The target was a PilT protein-like protein from Pseudomonadota.

Target sequence: MIAQGEAERLHLSVVTVAEIERGLRKLARAGGTARAQALSEWLRELIDLYGDRLLPIDAATARIAGEIEDQAIANGAHPGFADVLIAATARAHALDLLTANIKHFRPLGISCFNPVDGLPD

Starting minibinder: MKINLGGYEVEIDEEFIKFLRALEKYMTDPSATKPVILAFILSSKDIDEILEELKKVLKKIAKLQ

A model of the two together, with the target as the first chain:
């Protein structure tokens, strides 16, 4: 059952899945193989659980990413490409971006906020 | 709180943990209805604690949605 007003509020990017996968593989290399395997199973469950709220990067979003990166470079910034892809996903879907790294995303021209600081509206 | 030099890596993790707690609070607040996308960067130094806390928070939020 989906609660009204809360259904589809939190979205994840496939880039975030890639970052989690990188982290659990690093854990396995450091000797935490059993924990890494448990986290890998959890990641599979997370992907299933979020379903359509786990947003892919299609061709249109990739074009937006190129535009965002070019504009940021033109303004003197040097953004990380993962940040650019997530920002492009937010723009493609008209989502506000929730992050602890406001300084990384604000130069990308995306509405973003840190819930530690409270809501923008 | 943490000691000056001995707290190098721990203080970095505290900011991300605070973010995850605030994220949970925001997503459980019925007045916070805007759709959002989560963005973060995982630190390589504290991956174990970060992944376990992230697991707890994202699982709880998913059950509410």
């Amino acid at each position: 059952m989906i609660a009204q007003g809360e259904a589809e509020r939190l979205h994840l990017s496939v880039v975030t899945v890639a970052e989690i996968e990188r982290g659990l593989r690093k854990l396995a290399r450091a000797g935490g193989t059993a924990r890494a395997q448990a986290l890998s199973e959890w990641l599979r469950e997370l992907i299933d659980l979020y379903g359509d709220r786990l947003l892919p990067i299609d061709a249109a979003t990739a074009r937006i990413a190129g535009e965002i990166e070019d504009q940021a470079i033109a303004n003197g910034a040097h953004p990380g490409f993962a940040d650019v892809l997530i920002a492009a996903t937010a723009r493609a879907h008209a989502l506000d971006l929730l992050t602890a790294n406001i300084k990384h995303f604000r130069p990308l021209g995306i509405s973003c906020f840190n819930p530690v600081d409270g809501l923008p509206d | 709180m943490k000691i000056n030099l001995g707290g190098y890596e721990v203080e970095i993790d505290e900011e991300f943990i605070k973010f995850l707690r605030a994220l949970e609070k925001y997503m459980t607040d019925p007045s916070a209805t805007k759709p959002v996308i989560l963005a973060f960067i995982l630190s390589s130094k504290d991956i174990d604690e970060i992944l376990e806390e992230l697991k707890k928070v994202l699982k709880k939020i998913a059950k509410l949605q």

All structures and outcomes here were computed, by predicting each complex and assessing its interface, rather than measured.

## Design 1: positions 27, 35 and 47

The combination p.Met27Tyr/p.Pro35Ile/p.Ile47Tyr was predicted to diminish binding greatly and was discarded. In the starting binder, Met27 of helix 1 lay against target Arg9 and Leu10, loop residue Pro35 against target Leu95, and Ile47 of helix 2 against target Gly23. The larger replacements may have crowded these sites, but the variant could not be placed reliably, and no single swap could be blamed.

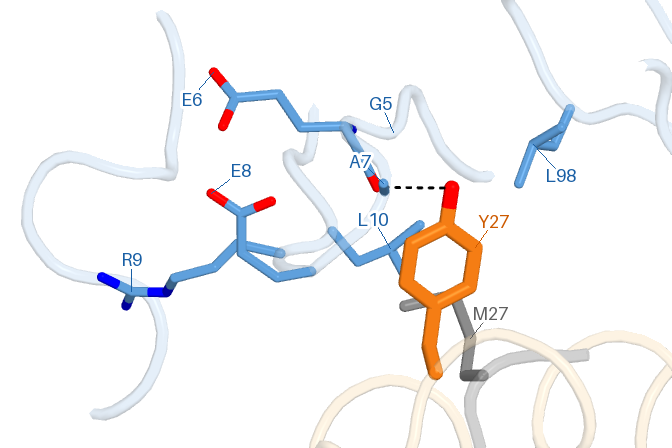
The p.Met27Tyr swap near target Arg9, Leu10 and Leu98, with the old side chain gray, the new one orange and target residues blue. Each close-up shows one of several predicted models, with close polar atoms joined by dashes; a bond that most other predictions lack is treated as absent in the text.

## Design 2: positions 29, 35 and 36

With p.Asp29Tyr/p.Pro35Asp/p.Val36Gln, predicted binding diminished sharply, so the starting binder remained the parent sequence. Its loop residue Asp29 only grazed target Arg9, whereas Val36, on the binder's strand, formed backbone hydrogen bonds with target Arg9 and His11 and nestled among Leu10, Asp96, Leu98 and Phe113. Polar glutamine plausibly suited that largely hydrophobic site poorly, though simultaneous swaps and an uncertain pose left the cause open.

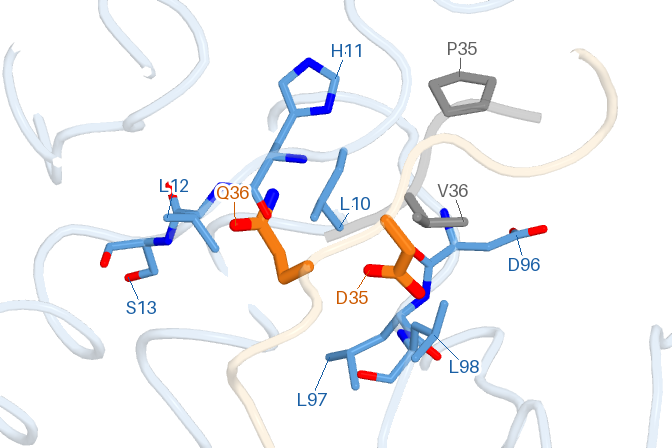
The p.Val36Gln and p.Pro35Asp swaps, overlaid on the parent pose near target Leu10, His11, Asp96 and Leu98.

## Design 3: position 40

On its own, p.Phe40Trp was predicted to diminish binding severely and was rejected. Binder Phe40, in the loop after the strand, had rested on target Thr16. The bulkier indole may not have fitted there, but no dependable model of the complex emerged to support that explanation.

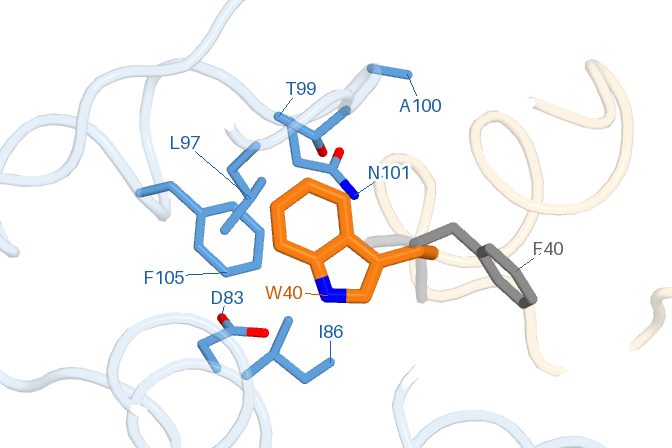
The p.Phe40Trp swap, overlaid on the parent pose near target Asp83, Ile86, Thr99 and Phe105.

## Design 4: position 26

The swap p.Tyr26Arg left predicted binding about the same and was not kept. From helix 1, binder Tyr26 had touched target Leu98, Phe113 and Leu119, while arginine retained only Leu119. The ring's additional packing therefore seemed to contribute little.

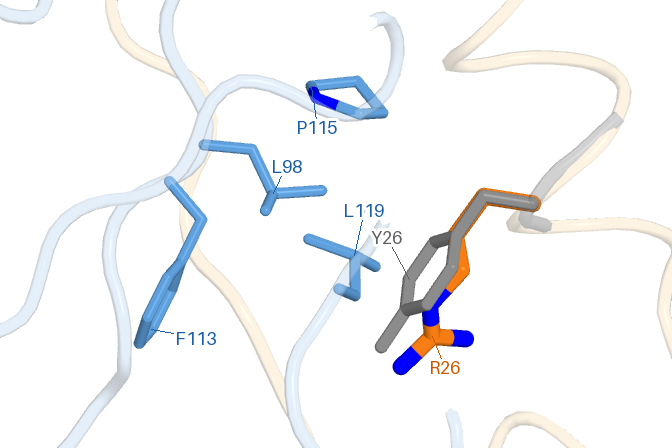
The p.Tyr26Arg swap beside target Leu98, Phe113, Pro115 and Leu119.

## Design 5: position 27

Introducing p.Met27Glu was predicted to diminish binding, and the parent sequence stood. Binder Met27 had contacted target Arg9 and Leu10, with a backbone hydrogen bond to Arg9. Although glutamate can pair with arginine, this variant's placement was too uncertain to show any such pairing. Methionine's flexible, nonpolar chain was probably the better neighbor for the leucine.

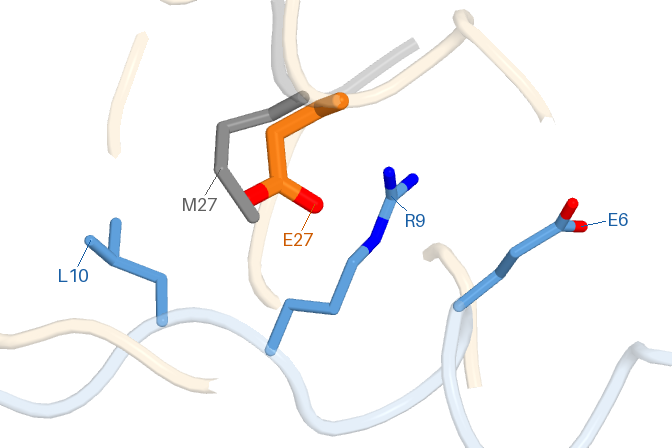
The p.Met27Glu swap with target Glu6, Arg9 and Leu10.

## Design 6: position 29

No appreciable change in binding was predicted for p.Asp29His, which was set aside. Binder Asp29 had merely brushed target Arg9, and histidine found no consistent partner. This loop position apparently lay too far out for either side chain to matter much.

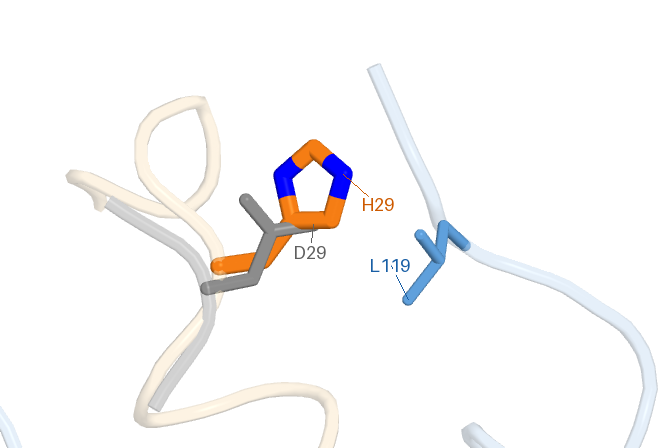
The p.Asp29His swap, shown with target Leu119.

## Design 7: position 39

Predicted binding held roughly steady with p.Ala39Gly, and alanine stayed. On the binder's strand, Ala39 had fitted against target Ile86, Leu97 and Phe105. Glycine gave up that packing, and binder Phe40 lost touch with target Thr16, but the backbone hydrogen bonds to target Leu98 and Thr99 survived. The main chain seemed to matter more here than the methyl group.

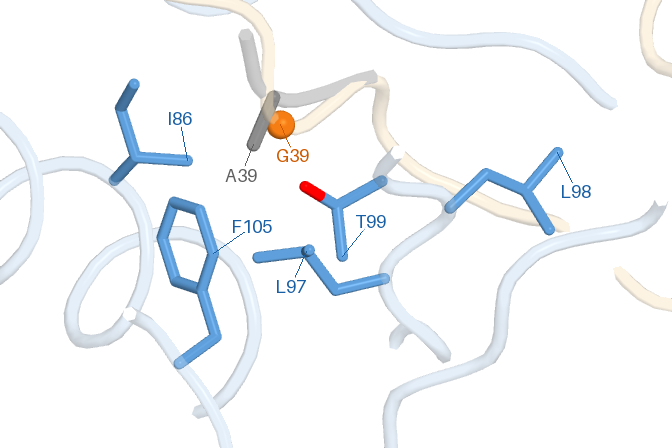
The p.Ala39Gly swap among target Ile86, Leu97, Leu98, Thr99 and Phe105.

## Design 8: position 48

The swap p.Asp48Glu was predicted to boost binding and entered the parent sequence. In helix 2, binder Asp48 had touched target Leu27 and formed a salt bridge with target Arg35. Glutamate preserved these interactions and also packed against that arginine. Its extra methylene likely supplied reach and contact surface while keeping the complementary charge.

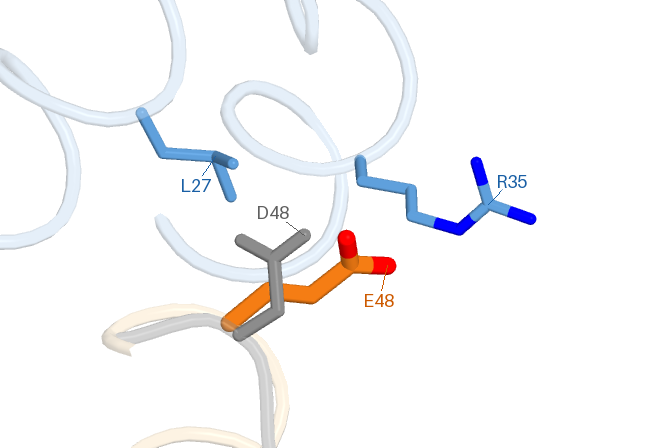
The p.Asp48Glu swap beside target Leu27 and Arg35.

## Design 9: position 19

Against the new parent sequence, p.Phe19Trp was predicted to diminish binding and was dropped. Binder Phe19, in helix 1, had covered target Leu98, Thr99, Ala100 and Pro115. Tryptophan kept these and added Val116, but binder Ile41 parted from target His104. Accommodating the larger ring may have disturbed packing nearby, although the contacts did not clearly explain the result.

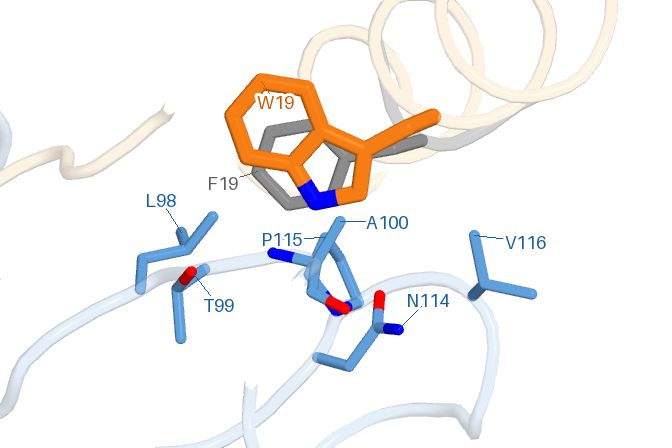
The p.Phe19Trp swap against target Leu98, Thr99, Ala100, Pro115 and Val116.

## Design 10: position 58

Modelled binding diminished with p.Leu58Val, so leucine was retained. In helix 2, binder Leu58 had leaned on target Leu46 and made a backbone hydrogen bond to Tyr50. Valine touched both but lacked the bond. Binder Leu51 also traded target Gly23 and Leu24 for Ile20, and binder Val36 lost target Phe113. A shorter, beta-branched residue, less suited to helices, may have altered how helix 2 settled.

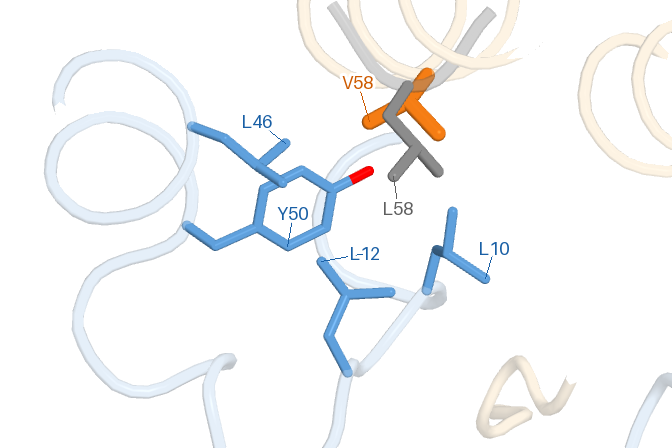
The p.Leu58Val swap near target Leu10, Leu12, Leu46 and Tyr50.

## Design 11: position 47

The swap p.Ile47Leu was essentially neutral for predicted binding and was not adopted. In the current parent sequence, Ile47 of helix 2 met target Gly23 and Leu27. Leucine met Gly23 and Lys26 instead, while binder Leu58 picked up target Trp42. These equally sized nonpolar side chains appeared to offer comparable packing.

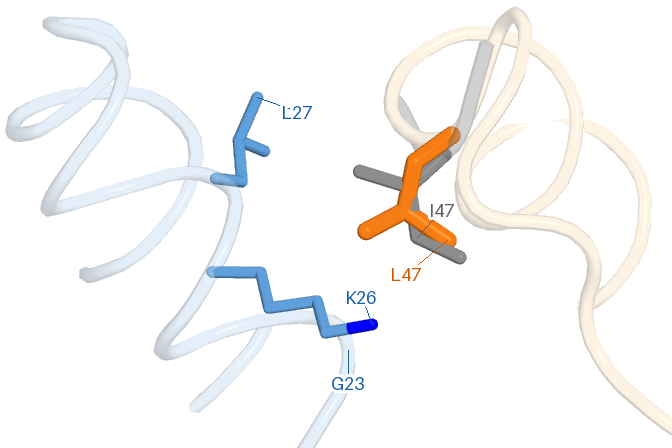
The p.Ile47Leu swap alongside target Gly23, Lys26 and Leu27.

## Design 12: position 36

By itself, p.Val36Asn was predicted to diminish binding, and it went no further. The binder shifted, and this strand position exchanged its backbone bonds to target Arg9 and His11, along with valine's hydrophobic packing, for backbone pairing with Asp96 and contact with Leu95. Binder Met27 also lost target Arg9. New contacts, including a salt bridge from binder Asp46 to target Lys26, evidently did not compensate. Nonpolar valine probably helped seat the strand.

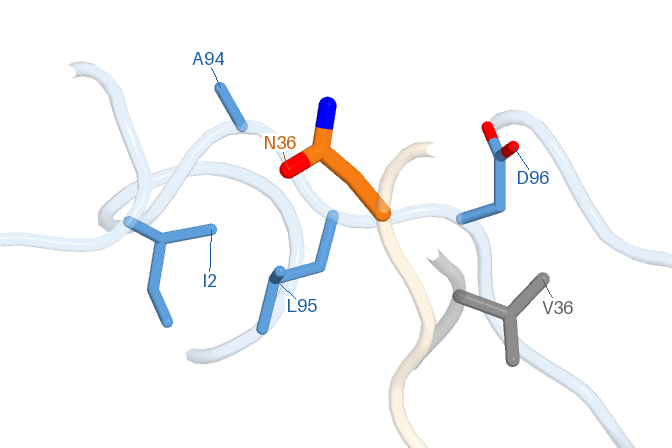
The p.Val36Asn swap near target Ala94, Leu95 and Asp96, with the old binder overlaid on the new pose.

## Design 13: positions 27, 36 and 37

Together, p.Met27Glu/p.Val36Glu/p.Ile37Gln were predicted to diminish binding drastically, leaving the parent sequence unchanged. On the binder's strand, Ile37 had paired with the backbone of target Asp96 and Leu98, its side chain surrounded by residues including Leu12, Ala90, Leu95 and Leu97. No trustworthy pose was found for the variant. Burying charged or polar groups at hydrophobic sites was a likely cost, but only p.Met27Glu had been tried alone, so the share of each swap remained unknown.

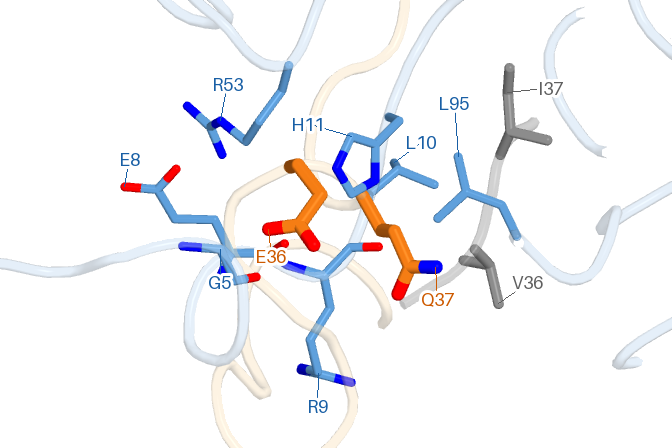
The p.Ile37Gln and p.Val36Glu swaps, overlaid on the parent pose near target Arg9, Leu10, His11 and Leu95.

## Design 14: positions 34, 35 and 39

The set p.Lys34Arg/p.Pro35Arg/p.Ala39Glu was predicted to boost binding, and all three swaps were carried forward. In the loop before the strand, binder Arg34 kept lysine's salt bridge to target Asp96 and added packing against Phe113 and Leu119. Binder Arg35 maintained proline's contact with target Leu95 and gained a backbone hydrogen bond to Asp96, perhaps because it had the amide hydrogen that proline lacked.

On the strand, binder Glu39 kept backbone pairing with target Leu98, hydrogen-bonded to Thr99 and added packing against Ile86 and Thr99, although it approached the like-charged Asp83. Elsewhere, binder Leu38 and Phe40 gained target Thr16 and Glu19, respectively, while other contacts lapsed, including that of binder Tyr26 with target Leu98. The benefit could not be assigned to any one swap.

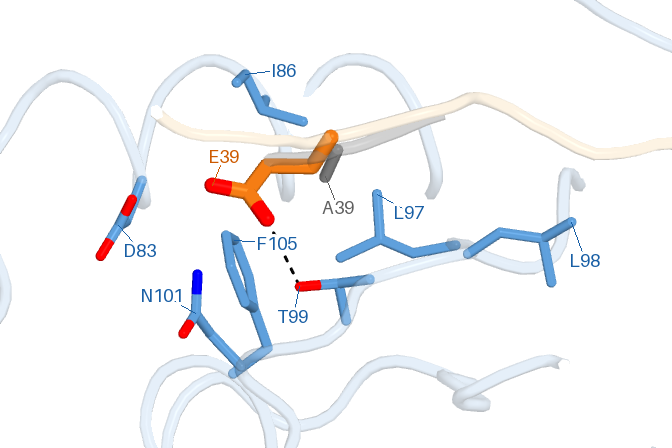
The p.Ala39Glu swap among target Asp83, Ile86, Leu97, Thr99 and Phe105.

## Design 15: position 26

With p.Tyr26Val, expected binding scarcely moved, and tyrosine stayed. In this parent sequence, Tyr26 of helix 1 rested only on target Leu119, which valine also reached. As with arginine earlier, an aromatic ring seemed dispensable here.

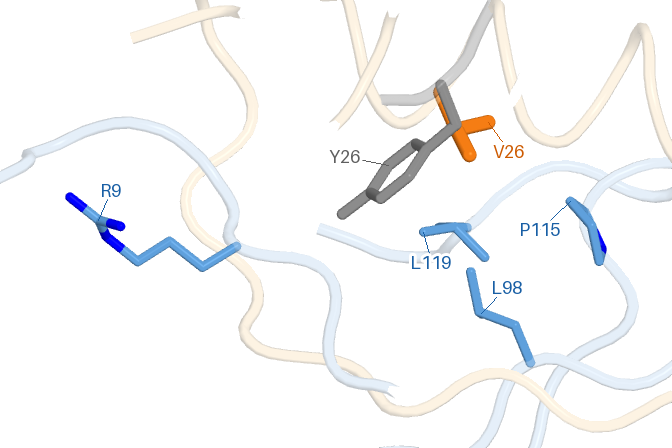
The p.Tyr26Val swap near target Arg9, Leu98, Pro115 and Leu119.

## Design 16: positions 38, 42 and 58

Combining p.Leu38Val/p.Leu42Thr/p.Leu58Ala was predicted to diminish binding greatly, and none was kept. The binder changed position. Its strand residue 38 still paired with target His11 but left Leu12 and Thr16 for Leu10 and Leu98. Loop residue 42 still touched target Glu19 but lost its backbone bond there, and residue 58 of helix 2 exchanged target Leu46 and Tyr50 for Leu49. Binder Phe40 also lost target Glu19 and Ile20. Shortening three leucines together may have left the interface underfilled.

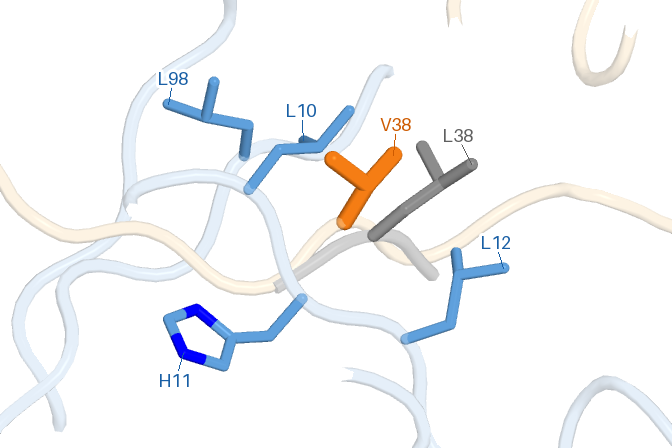
The p.Leu38Val swap beside target Leu10, His11, Leu12 and Leu98.

## Design 17: position 58

The swap p.Leu58Phe was predicted to boost binding and was adopted. Where binder Leu58 had packed against target Leu46 and hydrogen-bonded to Tyr50, phenylalanine spread across Leu12, Trp42, Leu46 and Tyr50. Binder Ala62 lost target Leu49 and Tyr50, and binder Gln65 lost a hydrogen bond to target Leu10. Better filling of this aromatic-rich hollow probably outweighed those losses, consistent with the poorer showing of the smaller valine.

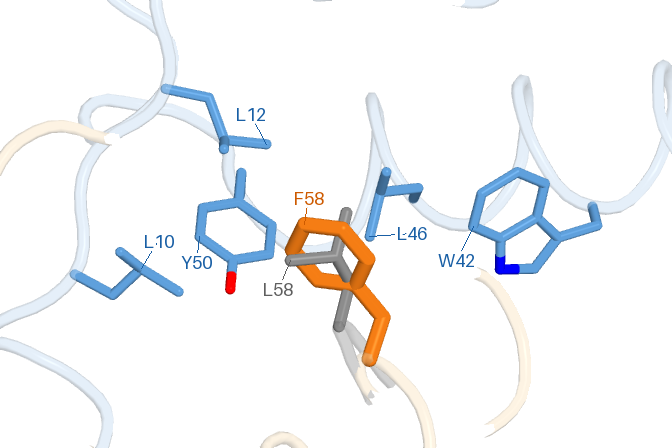
The p.Leu58Phe swap among target Leu10, Leu12, Trp42, Leu46 and Tyr50.

## What the predictions favored

Design 17 was the best overall. It carried p.Lys34Arg/p.Pro35Arg/p.Ala39Glu/p.Asp48Glu/p.Leu58Phe, had a confidently modelled interface and was predicted to bind far better than the starting binder.

Final sequence: MKINLGGYEVEIDEEFIKFLRALEKYMTDPSATRRVILEFILSSKDIEEILEELKKVFKKIAKLQ

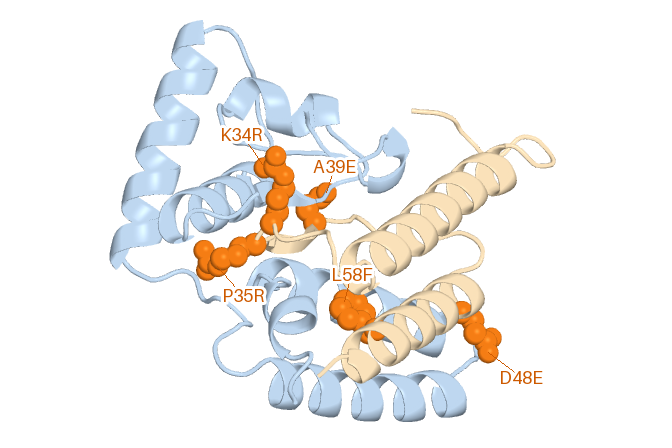
The final complex, with the target pale blue, the binder pale orange and side chains that differ from the start as orange spheres.

The predictions favored a binder strand, residues 36 to 39, whose backbone paired with target Arg9, His11, Asp96 and Leu98, with nonpolar Val36, Ile37 and Leu38 supplying packing. Binder Phe19 and Met27 in helix 1 and Phe40 after the strand provided hydrophobic support. Binder Arg34, Arg35 and Glu39 were favored as a group.

In helix 2, the preferred choices were glutamate at 48, facing target Arg35, and aromatic phenylalanine at 58, beside target Trp42 and Tyr50. Binder positions 26, 29 and 47 tolerated the single swaps tried, as did 39 with glycine.

The predictions argued against a polar side chain at binder position 36, glutamate at 27, tryptophan at 19 or 40, and a smaller residue at 58, whether alone or with shortened side chains at 38 and 42.